Student: What surface does this nanobody cover on its target, the protein component of ribonuclease P from the Terrabacteria group?

Target: MKHFNSIKKNRDFQEVYQNGRSLANKLLVMYIKKTDRPETRIGISVSRKVGNSVVRHRITRLIRESFRLHEDMVETGLDIVVVVRAAAKEENYKTIESAYLHLCGLHNILKKESK

Starting nanobody: QVQLQESGGGLVQAGGSLRLSCAVSGSTSDILGMGWYRQAPGKQREFVASILENDRIFYRDSVKGRFTISRDNAKNTVYLQMNSLKPEDTAVYYCNAKRLVDVSTGRTEDYWGQGTQVTVSS

Computed backbone of the complex, before any changes:
């Protein structure tokens, strides 16, 4: 089955929210927790305040694509939760991608040079 | 600065109900989420419920179905409706808020109220 590495269970979202490190910018909030698993997973939370279901699915797709395209750059073994803020409502892919990568940088989870 | 003031605690018999309120004042912009924690004597503070800026809600498993968190943005107030109370719910209940405090570093901070005592007699 073809599937990107997503967090699906509400308990797993809760675990990252409660016990993960949080940083935010004007568009997104990012929570990160290290896990015992080898793969990095992403969970995306978009509220009705961002828009209707069409808008919410659009923003979700933009963040999924940001994660997928940059997955090789991000450290392994993480659970990442991204909460979309209302200011992201009408932003394009370039801006969403920039906001996502900005928080990855602030969290220091971008892979370093080889040793 | 964010200030949090809890109210609504008290003594109630098992099976009863209480509604806690948390009034938020000060710099209320960029609050990313709010919640309730509790601490019984001699125990660590534990999570009870939270409501995120985006209205996503989480509950501790032991209170799910009995407690309901809600928010009234017009009043800058978060509530915890506690039904079917049990003696093990006895604790000081603390309101919490998480705020984005520095856009340049992305740093967030947690703010806490003074707490309100809930006592459930058997």
């Amino acid at each position: 089955m073809k599937h990107f590495n997503s967090i699906k269970k509400n308990r797993d979202f809760q675990e990252v929210y409660q016990n993960g490190r949080s940083l935010a910018n004007k568009l997104l909030v990012m929570y990160i927790k290290k896990t015992d698993r080898p793969e990095t997973r992403i969970g995306i939370s978009v509220s009705r305040k961002v828009g209707n279901s069409v808008v919410r699915h659009r923003i979700t797709r933009l963040i999924r694509e940001s994660f997928r395209l940059h997955e090789d750059m991000v450290e392994t073994g993480l659970d990442i939760v991204v909460v979309v803020r209302a200011a992201a409502k009408e932003e394009n892919y370039k801006t969403i991608e920039s906001a996502y990568l900005h928080l990855c940088g602030l969290h220091n989870i971008l892979k370093k040079e080889s040793k | 600065q964010v200030q949090l003031q809890e109210s609504g605690g008290g003594l109630v018999q098992a099976g009863g109900s209480l509604r806690l309120s948390c009034a938020v004042s000060g710099s209320t912009s960029d609050i990313l989420g709010m919640g309730w924690y509790r601490q019984a004597p001699g125990k660590q503070r534990e999570f009870v419920a939270s409501i995120l800026e985006n209205d996503r809600i989480f509950y501790r498993d032991s209170v799910k179905g009995r407690f309901t968190i809600s928010r009234d943005n017009a009043k800058n107030t978060v509530y915890l409706q506690m039904n079917s109370l049990k003696p093990e719910d006895t604790a000081v209940y603390y309101c919490n808020a998480k705020r984005l405090v520095d856009v340049s570093t992305g740093r967030t901070e947690d703010y806490w109220g003074q707490g309100t005592q809930v006592t459930v007699s058997s």

Tutor: It covers an early helix bearing Phe13 and Tyr17, strands carrying Ser22 to Ala24, Val29, Ser45 and Val83, and nearby basic residues such as Lys26 and Arg85. Numbering is sequential along each chain, not a standard antibody scheme. None of these binders has been made or tested, so structures and outcomes alike are computed.

Student: Each step modifies the binder's best design so far, initially the starting one. What about Thr108 to Ile in CDR3? The threonine hydrogen-bonds to the target's Ser22 and touches Leu23.

Tutor: It is predicted to be advantageous and is kept. Isoleucine gives up the hydrogen bonding but lies against the target's Ser22, Leu23 and Ala24, suggesting that this strand rewards nonpolar coverage.

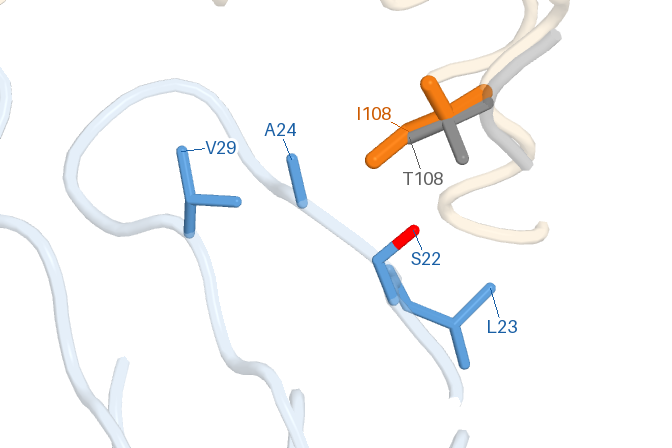
Thr108 to Ile beside target Ser22, Leu23 and Ala24, with the old side chain gray, the new one orange and target residues blue. Each close-up shows one of several predicted models, with close polar atoms joined by dashes; some don't hold up in repeat predictions, and the text doesn't count them.

Student: What about Asp30 to Lys, Leu100 to Ala, Ser104 to Gln and Arg107 to Ala? On the target, Asp30 pairs with Arg85, Leu100 meets Ala24 and Asn25, and the other two graze Leu106 and Leu23, respectively.

Tutor: The set is predicted to be severely damaging, and no reliable binding arrangement emerges. Replacing a salt bridge with like charges is a plausible cause, as is shrinking Leu100.

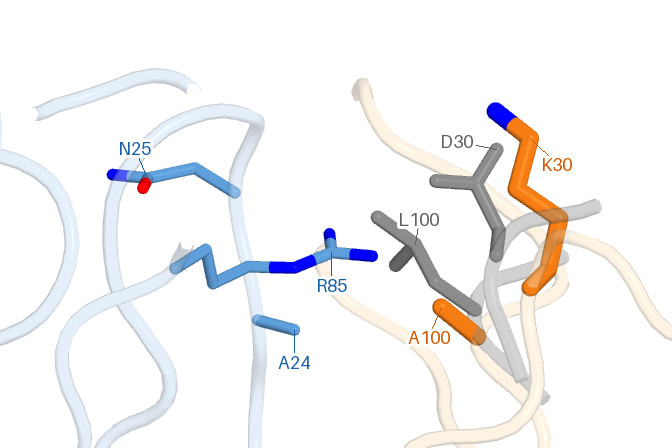
Leu100 to Ala and Asp30 to Lys, with target Ala24, Asn25 and Arg85.

Student: And Glu53 to Ile, Asn54 to Asp, Leu100 to Phe and Ser104 to Arg? In CDR2, Glu53 forms a salt bridge with the target's Arg85, while Asn54 engages Ser45, Ser47 and Val83.

Tutor: These come out ahead in the prediction, and all carry forward. Ile53 rests on the target's Val83, Asp54 hydrogen-bonds to Tyr17 and Ser45, and Phe100 covers Ala24 and Asn25; Arg104 remains peripheral. Better packing may outweigh the lost salt bridge, but no substitution can be credited alone.

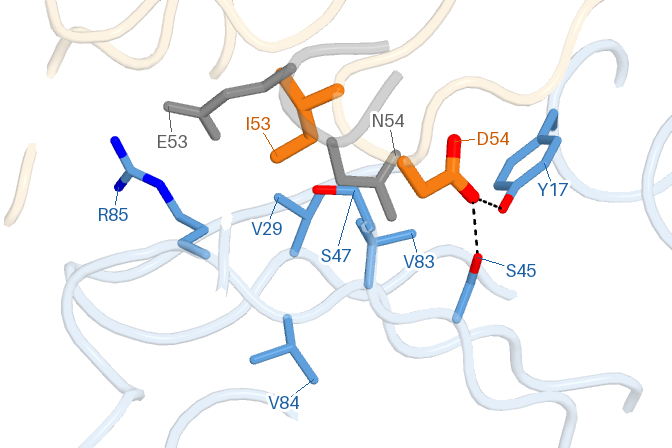
Asn54 to Asp and Glu53 to Ile, with target Tyr17, Ser45, Val83 and Arg85.

Student: How about Asp54 to Leu, Val103 to Asp and Gly106 to Tyr? Val103 brushes the target's Lys26 and His102, and Gly106 makes a backbone hydrogen bond with Ala24.

Tutor: The modelled interaction gets much weaker. Tyr106 keeps that bond and adds packing, but Asp103 finds no lasting partner and Leu54 cannot hydrogen-bond to the target's Tyr17 or Ser45. That loss may matter, or the loop may need glycine's flexibility.

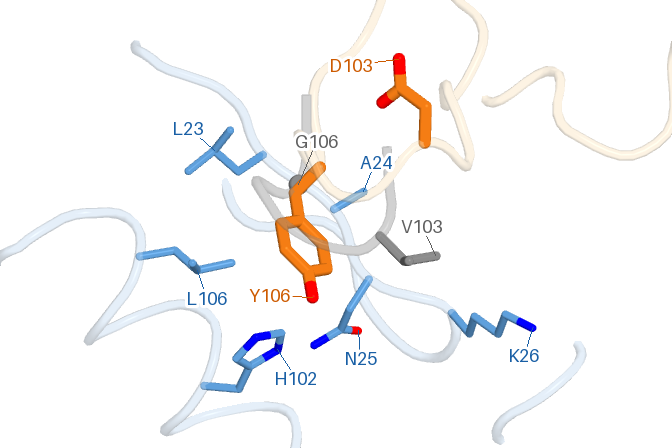
Gly106 to Tyr and Val103 to Asp, with target Ala24, Lys26, His102 and Leu106.

Student: What of Ser29 to Gln, Phe100 to Ala and Ile108 to Met? Ser29 only skims the target's Arg85, while the other two cover the stretch from Ser22 to Asn25.

Tutor: They are predicted to destabilize the complex greatly. Met108 keeps isoleucine's partners, Gln29 has no steady contact, and Ala100 hardly reaches the target. Losing the ring's coverage is the likeliest explanation.

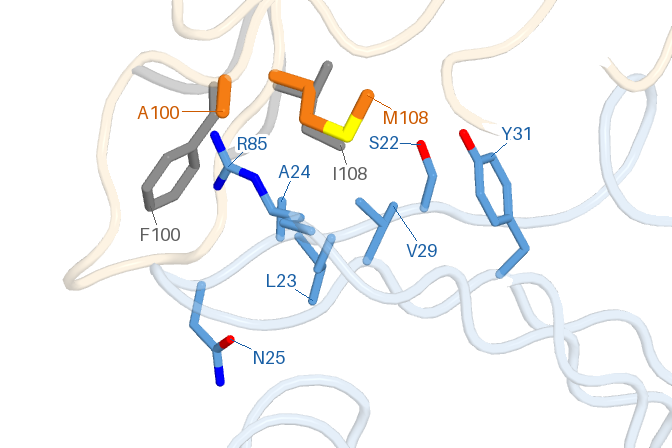
Ile108 to Met and Phe100 to Ala, with target Ser22 through Asn25.

Student: And Val103 to Glu alone, where valine just reaches the target's Lys26 and His102?

Tutor: It is predicted to be neutral, so valine stays. Glutamate forms a salt bridge with the target's Lys26, but an exposed ion pair may barely repay the cost of displacing water.

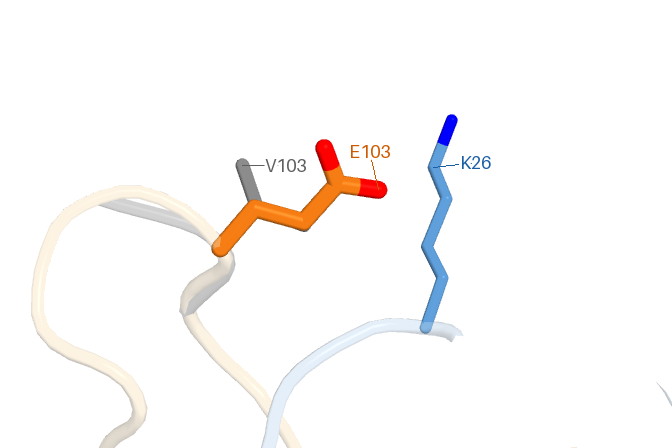
Val103 to Glu, with target Lys26.

Student: What happens with Thr105 to Ile? The threonine lightly touches the target's Leu23 and Leu106.

Tutor: It comes out behind in the prediction. Isoleucine makes the same faint contacts, so the interface does not explain the decline.

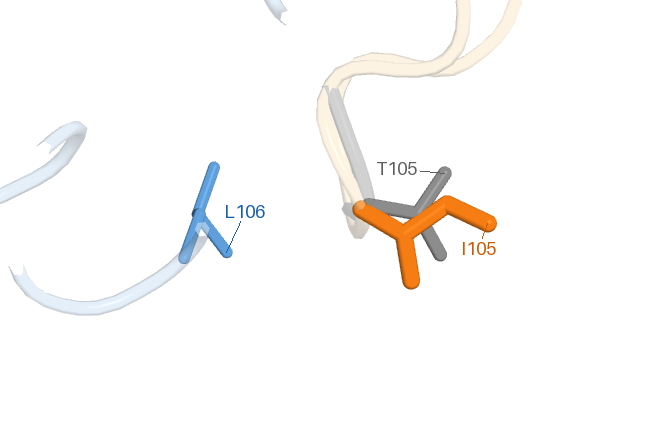
Thr105 to Ile, with target Leu106.

Student: And Ile53 to Leu? Isoleucine sits on the target's Val83, and its backbone hydrogen-bonds to Ser47.

Tutor: The swap is predicted to be tolerated, without a gain, so isoleucine remains. Leucine loses the backbone bond but touches the target's Val83 and Arg85. Either hydrophobic shape seems to fit.

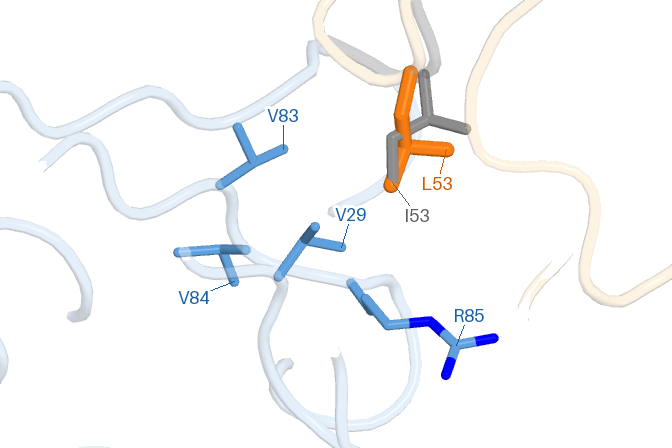
Ile53 to Leu, with target Val83 and Arg85.

Student: What about Arg56 to Leu? The arginine hydrogen-bonds to the target's Asn10 and lies against Phe13 and Tyr17.

Tutor: That is predicted to be deleterious. Of those target partners, leucine keeps only Tyr17. The site probably needs arginine's reach and polar tip.

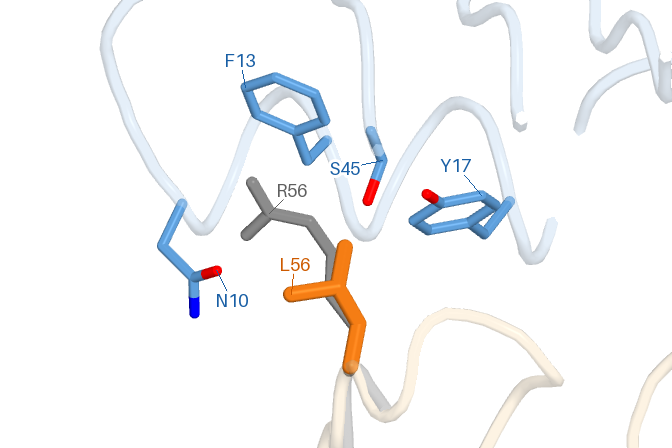
Arg56 to Leu, with target Asn10, Phe13 and Tyr17.

Student: How do Lys98 to Arg, Arg99 to Leu, Phe100 to Leu and Arg104 to Ser fare? The first two lack steady contacts, Phe100 covers the target's Ala24 and Asn25, and Arg104 grazes Leu106.

Tutor: The modelled interaction gets weaker. Arg98 now reaches the target's Tyr17, while the others keep their contact patterns. Leucine may cover less than the ring did, but the contacts give no clear cause.

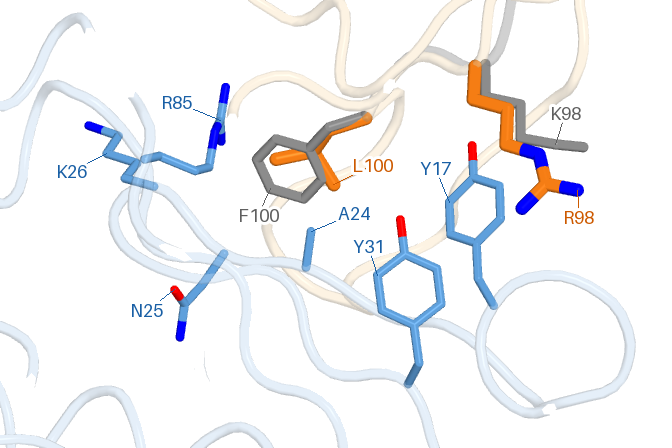
Phe100 to Leu and Lys98 to Arg, with target Tyr17, Ala24 and Asn25.

Student: Suppose we restore starting residues with Asp54 to Asn, Arg104 to Ser and Ile108 to Thr? Their main target partners are Tyr17 and Ser45 for Asp54, and Ser22 to Ala24 for Ile108.

Tutor: This comes out far behind in the prediction. Asn54 retains the hydrogen bonds, but Thr108 no longer covers the target's Ala24, consistent with the first step. Removing aspartate's charge near a basic surface could also contribute.

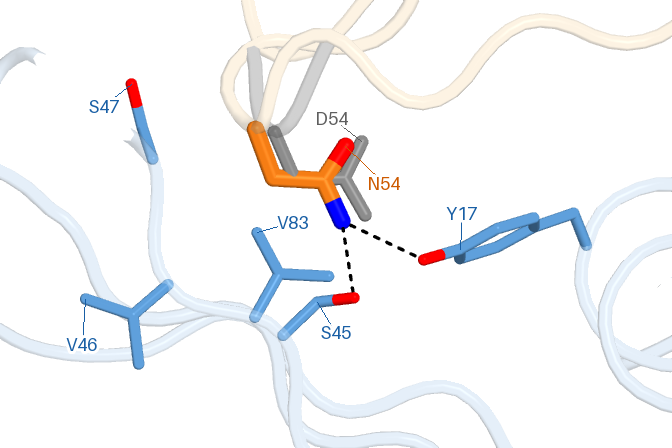
Asp54 to Asn, with target Tyr17, Ser45 and Ser47.

Student: And Ser29 to Gln, Arg104 to Lys and Gly106 to Ser? The first two have only marginal contacts, and the glycine's backbone bonds to the target's Ala24.

Tutor: They are predicted to be strongly deleterious. Gln29 and Lys104 have no steady partners. Ser106 adds contacts, yet the binder's Asp54 and Arg56 lose theirs with the target's Tyr17. Perhaps replacing glycine subtly changes how the binder sits.

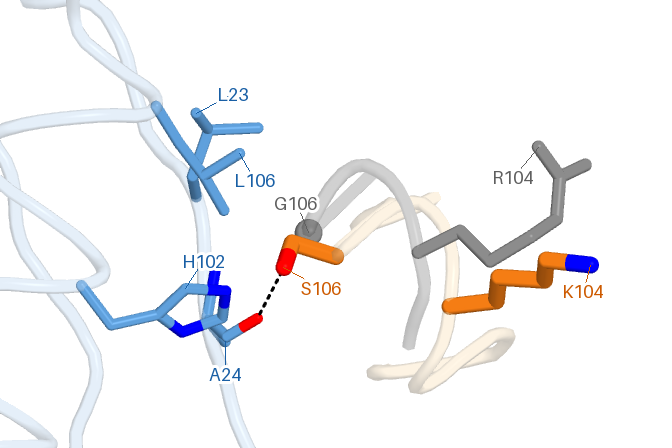
Gly106 to Ser and Arg104 to Lys, with target Leu23, Ala24 and Leu106.

Student: What about Leu52 to Ser, Lys98 to Arg and Val103 to Glu? Leu52 leans on the target's Tyr17, Lys98 has no regular partner, and Val103 brushes Lys26.

Tutor: The combination is predicted to be beneficial and becomes the best design so far. Ser52 still touches the target's Tyr17, Arg98 hydrogen-bonds to Ser22, and Glu103 rests against Lys26. The binder's Asp55 and Arg56 also gain hydrogen bonds to the target's Ser47 and Ser45, respectively. The smaller serine may let CDR2 settle closer. Glu103 was neutral alone, which points toward the other two without separating them.

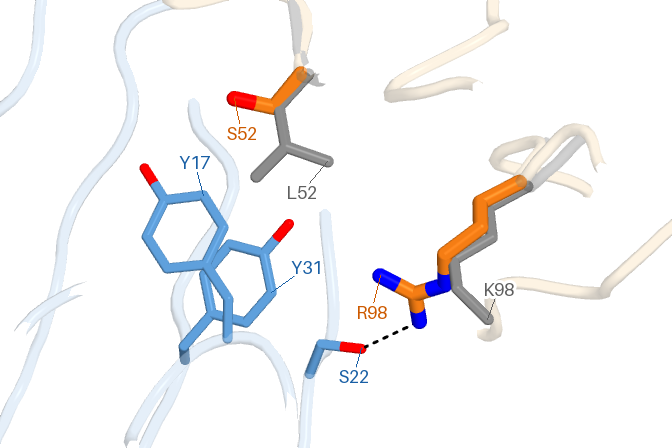
Leu52 to Ser and Lys98 to Arg, with target Tyr17 and Ser22.

Student: And Leu32 to Ala in CDR1, where leucine contacts the target's Val29 and Arg85?

Tutor: This substitution is predicted to be highly damaging, leaving the binder's placement uncertain. Leucine probably supplies a hydrophobic anchor that a methyl group cannot replace.

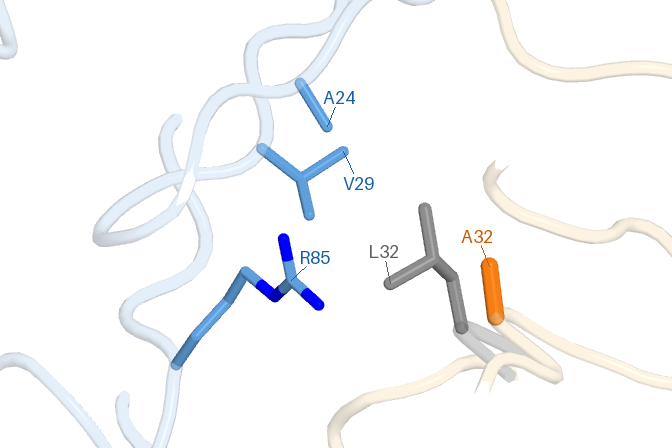
Leu32 to Ala, with target Val29 and Arg85.

Student: What of Ser29 to Phe, Asp54 to Asn and Ile108 to Val? On the target, Ser29 skims Arg85, Asp54 bonds to Tyr17 and Ser45, and Ile108 spans Ser22 to Ala24.

Tutor: The modelled interaction gets far weaker. Phe29 finds no steady partner, Asn54 loses the target's Tyr17, and Val108 touches only Leu23. Neighboring hydrogen bonds also disappear, so both CDR2 and CDR3 probably fit less well.

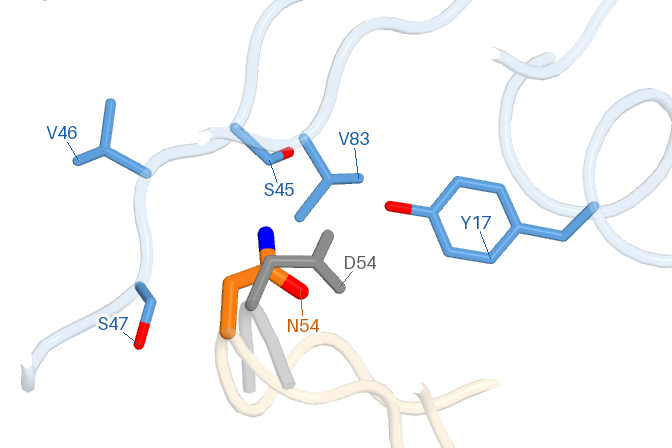
Asp54 to Asn, with target Tyr17, Ser45 and Ser47.

Student: How about Asp55 to Asn, Phe58 to Leu and Ile108 to Pro? Asp55 hydrogen-bonds to the target's Ser47 and Arg48 backbone, Phe58 lies across Asn10, Phe13, Gln14 and Tyr17, and Ile108 covers the strand.

Tutor: These are predicted to destabilize the complex severely. The binder shifts, Asn55 and Pro108 lack steady contacts, and Leu58 reaches only the target's Tyr17 and Gln18. Any of these losses could be responsible.

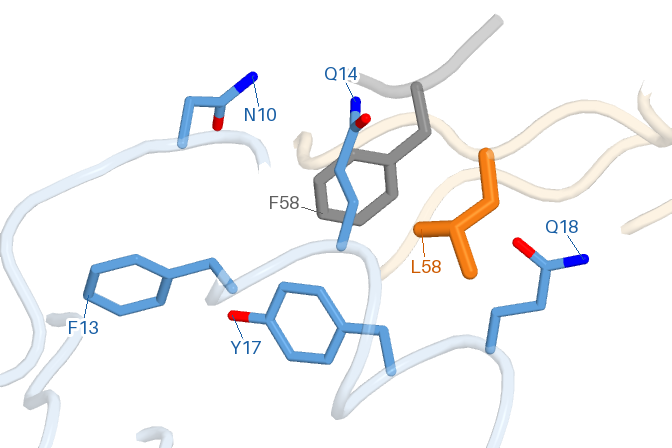
Phe58 to Leu, with target Asn10, Phe13, Gln14, Tyr17 and Gln18.

Student: And Ser52 to Leu, Phe100 to Leu and Glu103 to Val? On the target, they touch Tyr17, Ala24 with Asn25, and Lys26, respectively.

Tutor: They come out behind in the prediction. Each keeps its partners, but the binder's Asp54 stops packing against the target's Tyr17. Leu52 may crowd that spot, or Leu100 may offer too little surface.

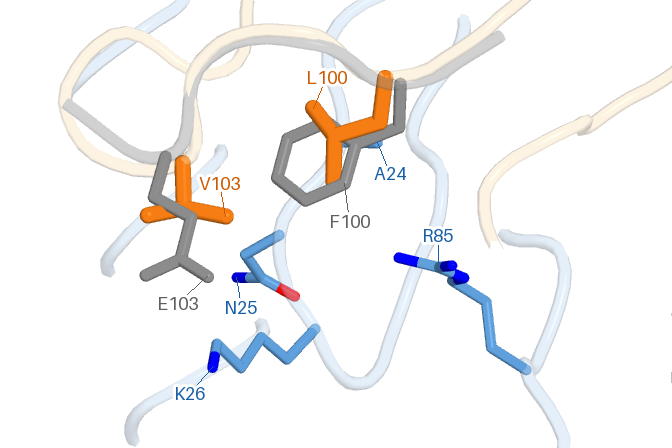
Phe100 to Leu and Glu103 to Val, with target Ala24, Asn25 and Lys26.

Student: Which design is best overall?

Tutor: The one combining Leu52 to Ser, Glu53 to Ile, Asn54 to Asp, Lys98 to Arg, Leu100 to Phe, Val103 to Glu, Ser104 to Arg and Thr108 to Ile. It comes out far ahead of the start in the prediction, with a confidently modelled interface.

Final nanobody: QVQLQESGGGLVQAGGSLRLSCAVSGSTSDILGMGWYRQAPGKQREFVASISIDDRIFYRDSVKGRFTISRDNAKNTVYLQMNSLKPEDTAVYYCNARRFVDERTGRIEDYWGQGTQVTVSS

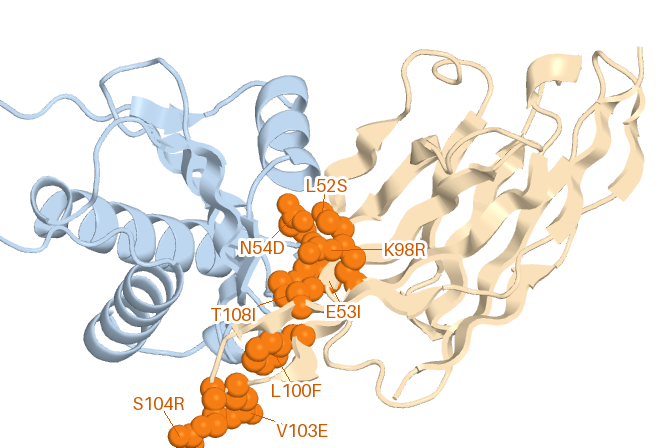
The final complex, with the target pale blue, the binder pale orange and side chains differing from the start as orange spheres.

Student: So what does this target want from a binder?

Tutor: The predictions favor hydrophobic anchors alongside a polar CDR2 network. Single substitutions support the binder's Leu32 against the target's Val29, Ile108 along Ser22 to Ala24, and Arg56 reaching Asn10 and Phe13. Binder position 53 accepts isoleucine or leucine.

Grouped substitutions give less certain support to aromatic rings at binder positions 58 and 100, aspartates at 30, 54 and 55, serine at 52, arginine at 98 and glycine at 106. The predictions argue against shrinking the anchors, placing positive charge opposite the target's Arg85, or using isoleucine at binder position 105. They also caution against assuming that an added salt bridge or extra contact means a better design.